# Editing a nanobody against ribonuclease VapC

The target was the bacterial ribonuclease VapC, with this sequence: MSEVVLDASALLAVFNGEPGSDRVIEALPEAVISAVNLAEVATKLQERGMPDDRIRANIEALELTVIPLEMGLAIDTGLLRAATRSAGLSLGDRACLALAGSLGATAVTTDRAWQDLDIGIAIELAR

The starting nanobody, numbered sequentially along its chain, was: DVQLVESGGGLVQPGGSLRLSCAASESIDRFAMMAWYRQGPGEQRELVAVITVEDKTFYADSVKGRFTISRDNAKNMVYLLMSNLRPEDTAVYYCNRNGREPWGQGTQVTVSS

The two are predicted to dock like this:
């Protein structure tokens, strides 16, 4: 398991001290994240009261590889809606999955709703 | 790059306690987190404890309730207080900024009667 893609919930687990954070922390040196999911993380940190300059500094200190949502990934993100409808995945969740599919990587999430998806993308529940 | 020096290891009996220290060459609050890892004989290095820049802490299940990570930003120090030590805690302990190169020399903890 060499490369992983983190969804927003996985990265937030680290900041929030939630179960599964140890798995995410182990993966950080080799993890990638979609720019869409990073935006979600920044939003959630702000909603919890972290000052903007601290949010920026904390995110930068993670030294993550951030992948932009270019046209191909954007289309793939949209097209995942049908296969993920029953799990209720957001646009950001589908961006994470599309990126994982494009890289042949495992998507890491804390959201149990992803566990039963049968979409040809490897998914790991960080717990 | 930041340099990290671990110390405080030693030989203790089961049930004993040790406090490990990690001295950093730079301000540790510039990193998202600091962590302790350990590597037992013939084993891979495993994560033991983490403290974030916001003072959230996480522990491996095997040490939860027995180990406490803390930090002192003024001294650029990270600590691991280990209590109720068991033989399976025997390992070289490393402090690190999250599994990233470079690693220090580590400090040996040996738990045996």

Every structure and outcome here reflects how a prediction model saw the interface, and none was measured in a lab.

## Alanine 32 to serine

We begin in the nanobody's CDR1 loop, where alanine 32 was changed to serine. The modelled interface deteriorated. Serine added a hydroxyl to a very small side chain, but neither this variant nor the starting design could be placed reliably on the target, so there were no contacts to explain the difference. The starting design remained our baseline, the best design so far.

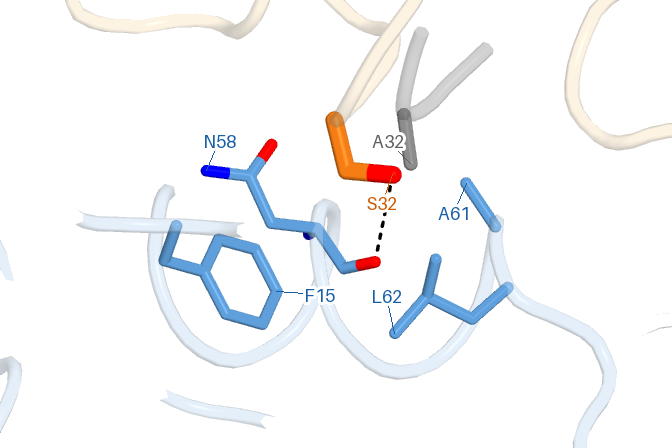
Alanine 32 to serine, with the old side chain in gray, the new one in orange, and the target's Phe15, Asn58, Ala61 and Leu62 in blue. Throughout, dashed lines are the polar contacts of just the one model drawn; the text follows the consensus of the predictions, so the two can differ.

## Valine 53 to serine and lysine 56 to valine

This variant changed valine 53 to serine and lysine 56 to valine, both in CDR2. The predicted effect was positive, and the nanobody now had a credible position on the target. Ser53 made a hydrogen bond to the target's Asn58, something valine's side chain could not do, while Val56 grazed the target's stretch from Val14 to Gly17.

Either the new hydroxyl or the removal of a long, charged side chain could have helped, and we cannot divide the credit. Both edits went into the baseline.

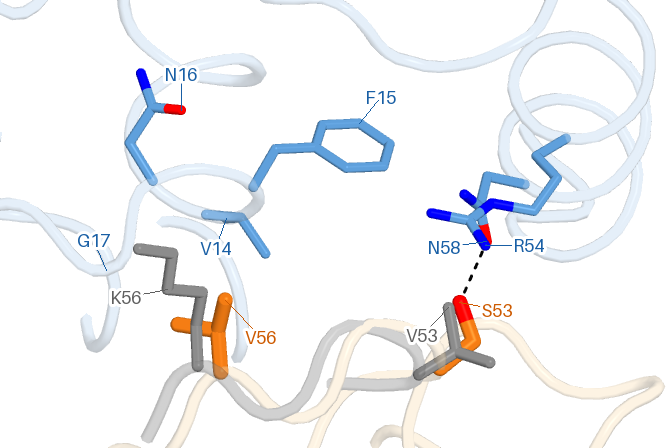
Valine 53 to serine and lysine 56 to valine, with the target's Val14, Phe15, Asn16, Gly17, Arg54 and Asn58.

## Valine 50 to phenylalanine and arginine 100 to isoleucine

Next, valine 50 in CDR2 became phenylalanine, and arginine 100 in CDR3 became isoleucine. The modelled interface deteriorated sharply. In the baseline, Val50 rested against the target's Ile25, while Arg100 lay against the target's Pro29 and hydrogen-bonded to the backbone of its Leu62.

The variant had no dependable placement. A ring may have crowded the space that valine filled, and isoleucine had no side-chain donor for the hydrogen bond. Either could have been responsible, and neither edit was kept.

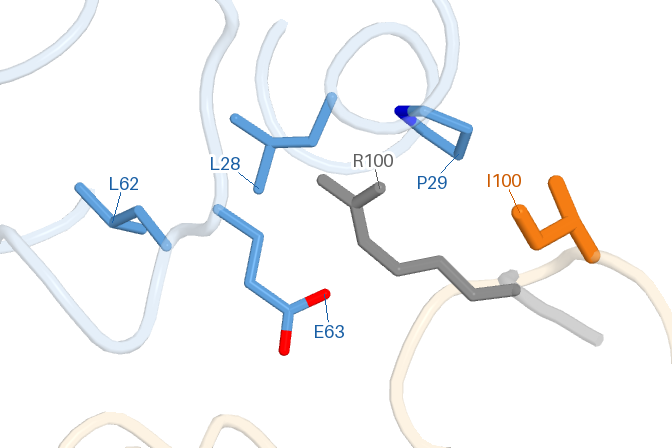
Arginine 100 to isoleucine, laid onto the baseline's pose, with the target's Leu28, Pro29, Leu62 and Glu63.

## Glycine 99 to lysine

Changing glycine 99 to lysine, in CDR3, was predicted to be severely damaging. The glycine had only brushed the target's Pro29, yet with lysine the model could no longer settle on a complex. Glycine takes almost no room and allows backbone angles that other residues resist, and the loop may have needed one of those properties. The baseline kept its glycine.

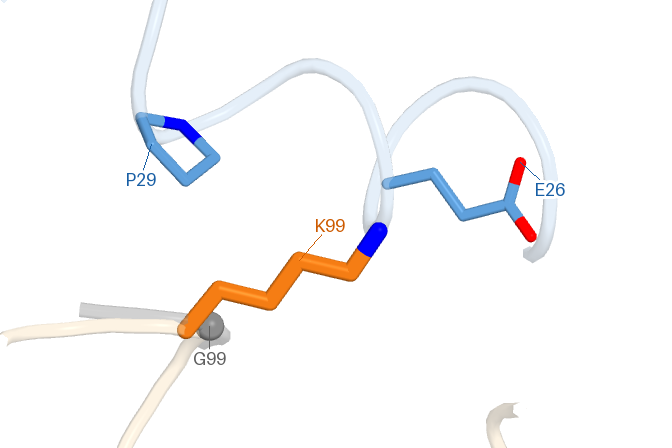
Glycine 99 to lysine, laid onto the baseline's pose, with the target's Glu26 and Pro29.

## Arginine 30 to glycine

Back in CDR1, arginine 30 was changed to glycine, and the modelled interaction got weaker. Arg30 had made only a glancing contact with the target's Ala61, which hardly explained why the variant's placement became uncertain. Perhaps glycine left the loop too flexible. Arg30 stayed.

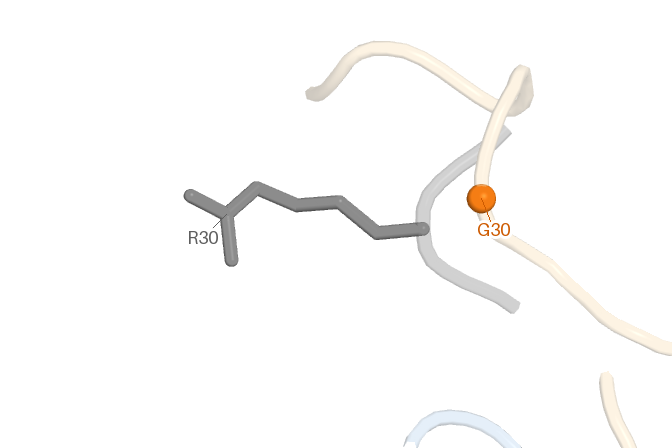
Arginine 30 to glycine, with no target residue close enough to be drawn.

## Methionine 33 to lysine and phenylalanine 58 to threonine

Here methionine 33 in CDR1 became lysine, and phenylalanine 58 in CDR2 became threonine. The predicted effect was strongly negative. Consider where Met33 had been: against the target's Val14, Ile25 and Leu28, an entirely hydrophobic patch. Phe58 had leaned on the target's Asp22.

No reliable arrangement survived the edits. Burying a charge in that patch would probably be costly, but threonine also removed a broad aromatic surface, so we cannot blame lysine alone. Both edits were dropped.

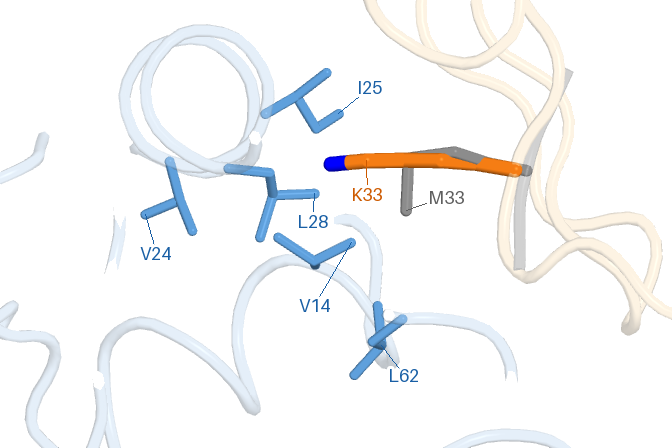
Methionine 33 to lysine, laid onto the baseline's pose, with the target's Val14, Val24, Ile25, Leu28 and Leu62.

## Asparagine 98 to methionine

With asparagine 98 changed to methionine in CDR3, the modelled interface deteriorated badly. Asn98 had sat at the fringe of the target's Ile25, Leu28 and Pro29, so you might have expected a hydrophobic residue to suit it. Instead, the model lost confidence in the nanobody's position. Those light contacts did not explain the result, though the short polar amide may have supported the loop's shape. The baseline was unchanged.

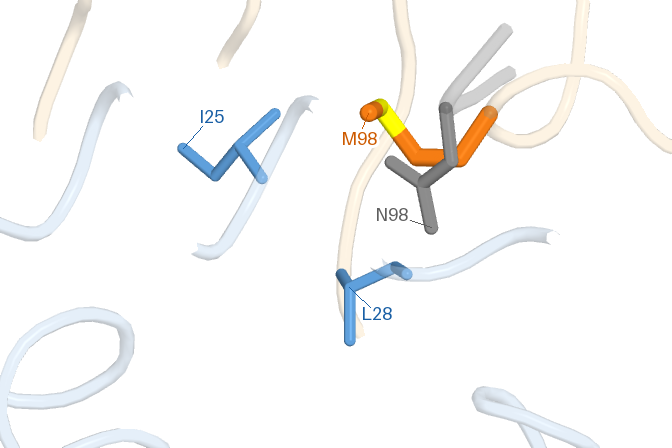
Asparagine 98 to methionine, with the target's Ile25 and Leu28.

## Arginine 100 to lysine

The conservative edit of arginine 100 to lysine was predicted to be advantageous. Lysine kept the positive charge and the contact with the target's Pro29, while the hydrogen bond moved from the backbone of the target's Leu62 to that of its Glu63.

Other parts of the nanobody adjusted too. The backbones of Asp29 and Arg30 gained hydrogen bonds to the target's Asn58, and Ala32 traded the target's Ala61 for its Phe15. Meanwhile, the nanobody's Glu54 lost a hydrogen bond to Asn58, and its Met33 lost touch with Leu28. The slimmer lysine may have let CDR1 seat more favorably. This variant became the baseline.

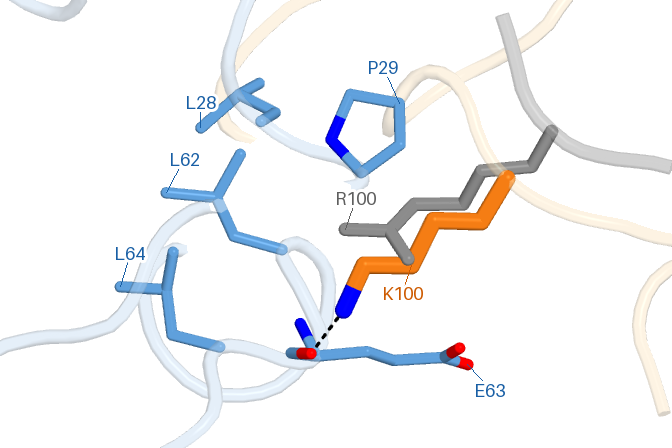
Arginine 100 to lysine, with the target's Leu28, Pro29, Leu62, Glu63 and Leu64.

## Glycine 99 to tyrosine

When glycine 99 was changed to tyrosine, the modelled interaction got much weaker. Once again, a faint contact with the target's Pro29 gave way to a complex the model could not resolve. Lysine and tyrosine differ greatly in chemistry, so their shared outcome suggested a need for glycine's small size or backbone freedom. Gly99 was retained.

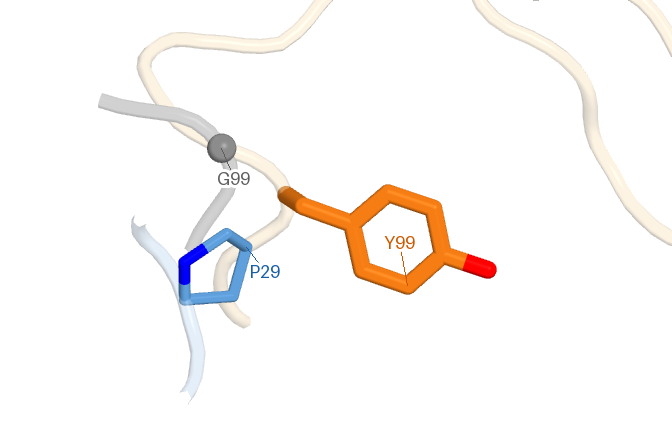
Glycine 99 to tyrosine, with the target's Pro29.

## Glutamate 54 to phenylalanine

Now to CDR2, where glutamate 54 became phenylalanine. The modelled interface improved greatly. Glu54 had formed a salt bridge with the target's Arg48 and touched its Met50. Phenylalanine gave up the salt bridge but nestled among the target's Phe15, Leu45, Arg48 and Met50.

Why would that trade pay? The site was largely hydrophobic, and even arginine offers a flat surface for a ring, so filling it was probably worth more than pairing charges. Nearby, the nanobody's Thr52 gained contact with the target's Phe15 and a hydrogen bond to its backbone, and Val56 settled against the target's Asn16. Phe54 joined the baseline.

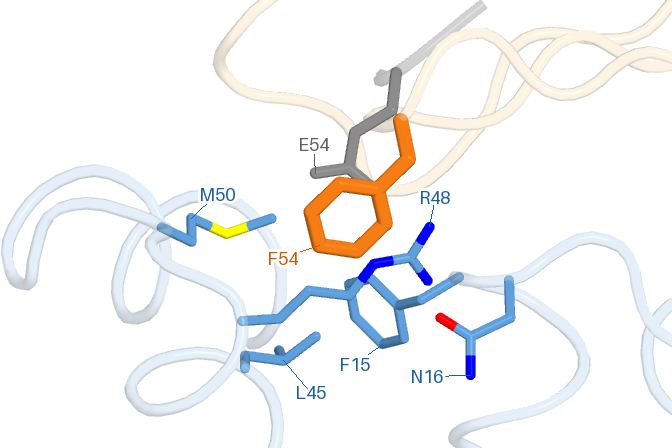
Glutamate 54 to phenylalanine, with the target's Phe15, Asn16, Leu45, Arg48 and Met50.

## Arginine 30 to threonine and serine 53 to tryptophan

This variant combined arginine 30 to threonine with serine 53 to tryptophan, and the predicted effect was negative. Thr30 still touched the target's Ala57, but the hydrogen bonds from Arg30's backbone to the target's Asn58 were gone. Ser53 had hydrogen-bonded to Asn58 and, through its backbone, to the target's Arg54. Trp53 instead spread across the target's Met50, Pro51, Arg54 and Asn58.

The added surface apparently did not repay the lost hydrogen bonds, although neither edit was tested alone. We stayed with the baseline.

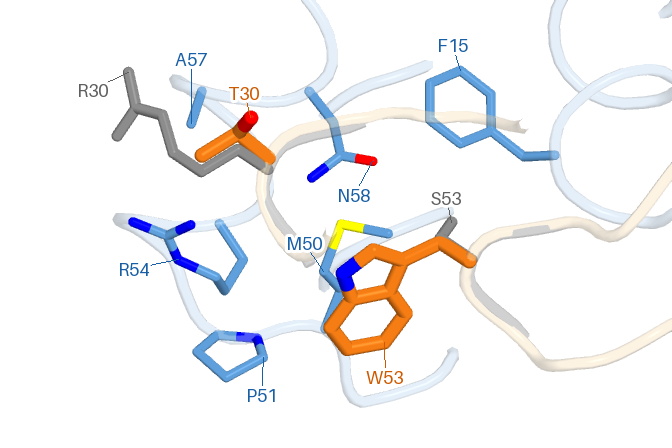
Arginine 30 to threonine and serine 53 to tryptophan, with the target's Phe15, Met50, Pro51, Arg54, Ala57 and Asn58.

## Phenylalanine 54 to tryptophan

Enlarging phenylalanine 54 to tryptophan was predicted to be highly damaging. The new ring left the target's Leu45, Arg48 and Met50. It lay against Val14, Phe15 and Asn58 instead, with a hydrogen bond to the backbone of Phe15.

The whole nanobody shifted, and its Asp29 and Arg30 lost backbone hydrogen bonds to the target's Asn58. A new salt bridge from Lys100 to the target's Glu63 did not compensate. Tryptophan was probably too large for the site that phenylalanine had filled, and Phe54 stayed.

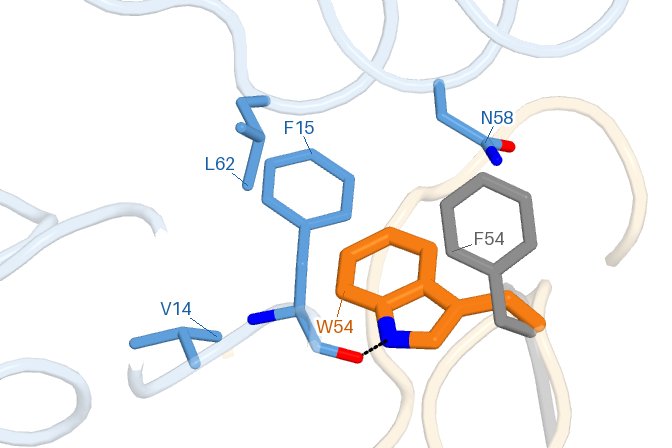
Phenylalanine 54 to tryptophan, with the baseline laid onto the variant's pose and the target's Val14, Phe15, Asn58 and Leu62.

## Asparagine 98 to valine

Asparagine 98 to valine made the modelled interaction far weaker. In this baseline, Asn98 hydrogen-bonded to the backbone of the target's Ala61 and rested against its Leu62. Valine did neither, touching the target's Leu28 instead. Elsewhere, the nanobody's Met33 exchanged the target's Ile25 for Val14 and Leu28, and its framework residue Leu47 lost contact with the target's Asp22.

Like methionine, valine lacked a polar side chain, which suggested that the amide mattered here. The edit was set aside.

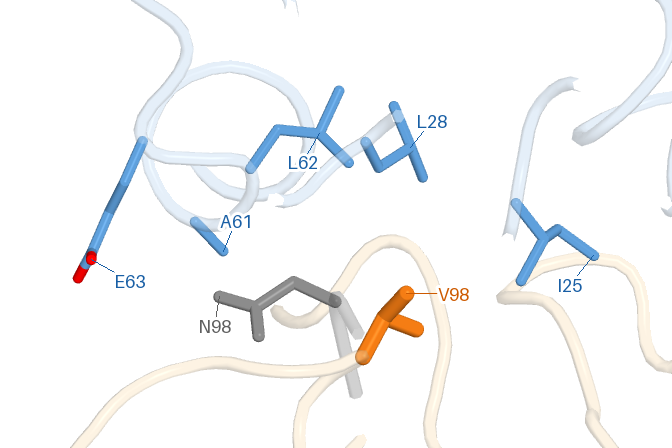
Asparagine 98 to valine, with the target's Ile25, Leu28, Ala61, Leu62 and Glu63.

## Phenylalanine 31 to aspartate

For phenylalanine 31 to aspartate, in CDR1, the predicted effect was strongly negative. Phe31 had covered the target's Ala61, and with aspartate there was no trustworthy placement. A small charged group was presumably a poor partner for alanine's methyl, and the ring may also have helped organize the loop. The baseline kept Phe31.

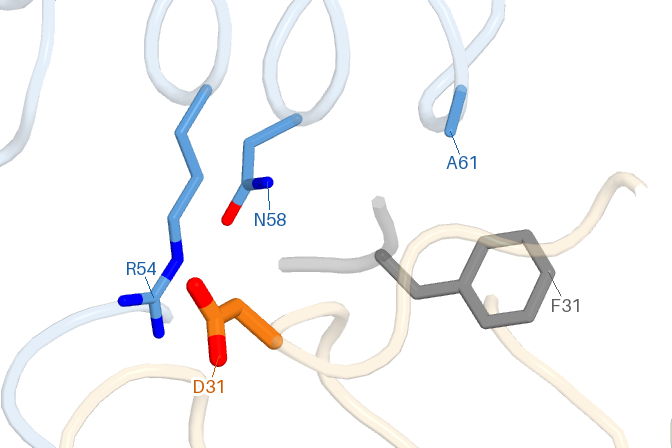
Phenylalanine 31 to aspartate, laid onto the baseline's pose, with the target's Arg54, Asn58 and Ala61.

## Methionine 33 to phenylalanine

With methionine 33 changed to phenylalanine, the modelled interaction got stronger. In this baseline, Met33 touched only the target's Ile25, whereas Phe33 reached Val14, Ile25 and Leu28 together. The broad, rigid ring seemed to cover that hydrophobic patch better than a flexible chain.

The nanobody's Lys100 also gained contact with the target's Leu62. Notice that there were costs, including Ser53's hydrogen bond to the target's Asn58 and a salt bridge from Arg97 to the target's Glu63. Even so, this variant became the baseline.

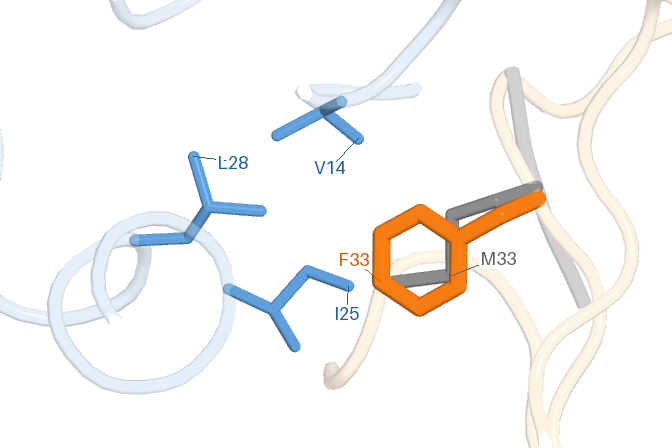
Methionine 33 to phenylalanine, with the target's Val14, Ile25 and Leu28.

## Phenylalanine 58 to leucine and asparagine 98 to histidine

Here phenylalanine 58 became leucine, and asparagine 98 became histidine. The modelled interface deteriorated markedly. Phe58 had spanned the target's Gly17, Ser21, Asp22 and Ile25, but leucine reached only Ser21. His98 lost asparagine's hydrogen bond to the backbone of the target's Ala61 and merely skimmed Ile25, Pro29 and Leu62.

CDR1 lost contacts as well, although the salt bridge from Arg97 to the target's Glu63 returned. Both edits gave up something plausibly useful, so the blame could not be assigned. Neither was carried forward.

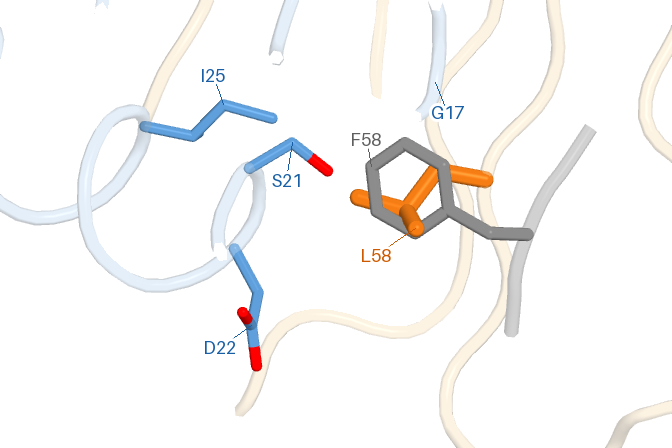
Phenylalanine 58 to leucine, with the target's Gly17, Ser21, Asp22 and Ile25.

## What the predictions favored against VapC

The best design carried valine 53 to serine, lysine 56 to valine, arginine 100 to lysine, glutamate 54 to phenylalanine, and methionine 33 to phenylalanine. Its modelled interface was confidently placed and greatly improved over the start.

Its sequence was: DVQLVESGGGLVQPGGSLRLSCAASESIDRFAFMAWYRQGPGEQRELVAVITSFDVTFYADSVKGRFTISRDNAKNMVYLLMSNLRPEDTAVYYCNRNGKEPWGQGTQVTVSS

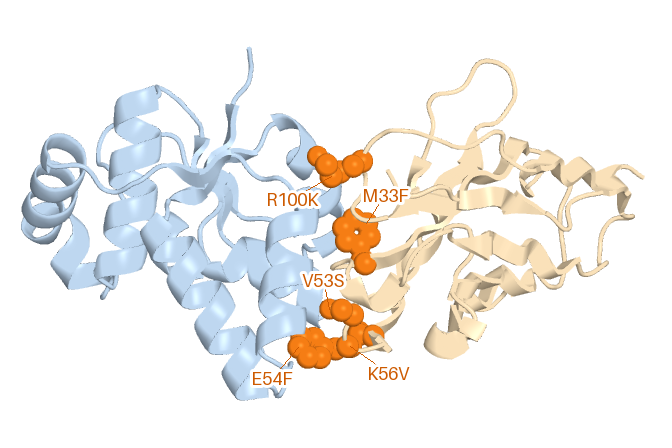
The final complex, with the target in pale blue, the nanobody in pale orange, and the side chains that differ from the start as orange spheres.

So what did this target want? Above all, the predictions favored well-fitted aromatic rings. The nanobody's Phe54 filled the site formed by the target's Phe15, Leu45, Arg48 and Met50, and its Phe33 covered Val14, Ile25 and Leu28. Its Phe31 lay over the target's Ala61, and its Phe58 over the surface around Ser21 and Asp22. Compact nanobody residues fitted between them: Ala32, Val50, Thr52, Ser53 and Val56.

The favored polar contacts often involved backbone atoms. The CDR1 backbone hydrogen-bonded to the target's Asn58, and the short amide of the nanobody's Asn98 reached the backbone of the target's Ala61. Position 100 did best with lysine, which ended in a salt bridge with the target's Glu63.

The predictions argued against bulky replacements for the nanobody's Gly99, hydrophobic ones for Asn98, glycine at 30, serine at 32, aspartate at 31 and an oversized ring at 54. Less certainly, because the edits came in pairs, they discouraged a charge at 33, smaller residues at 58, large rings at 50 or 53, and isoleucine at 100. They also gave no reason to preserve a salt bridge at the expense of a well-filled hydrophobic site.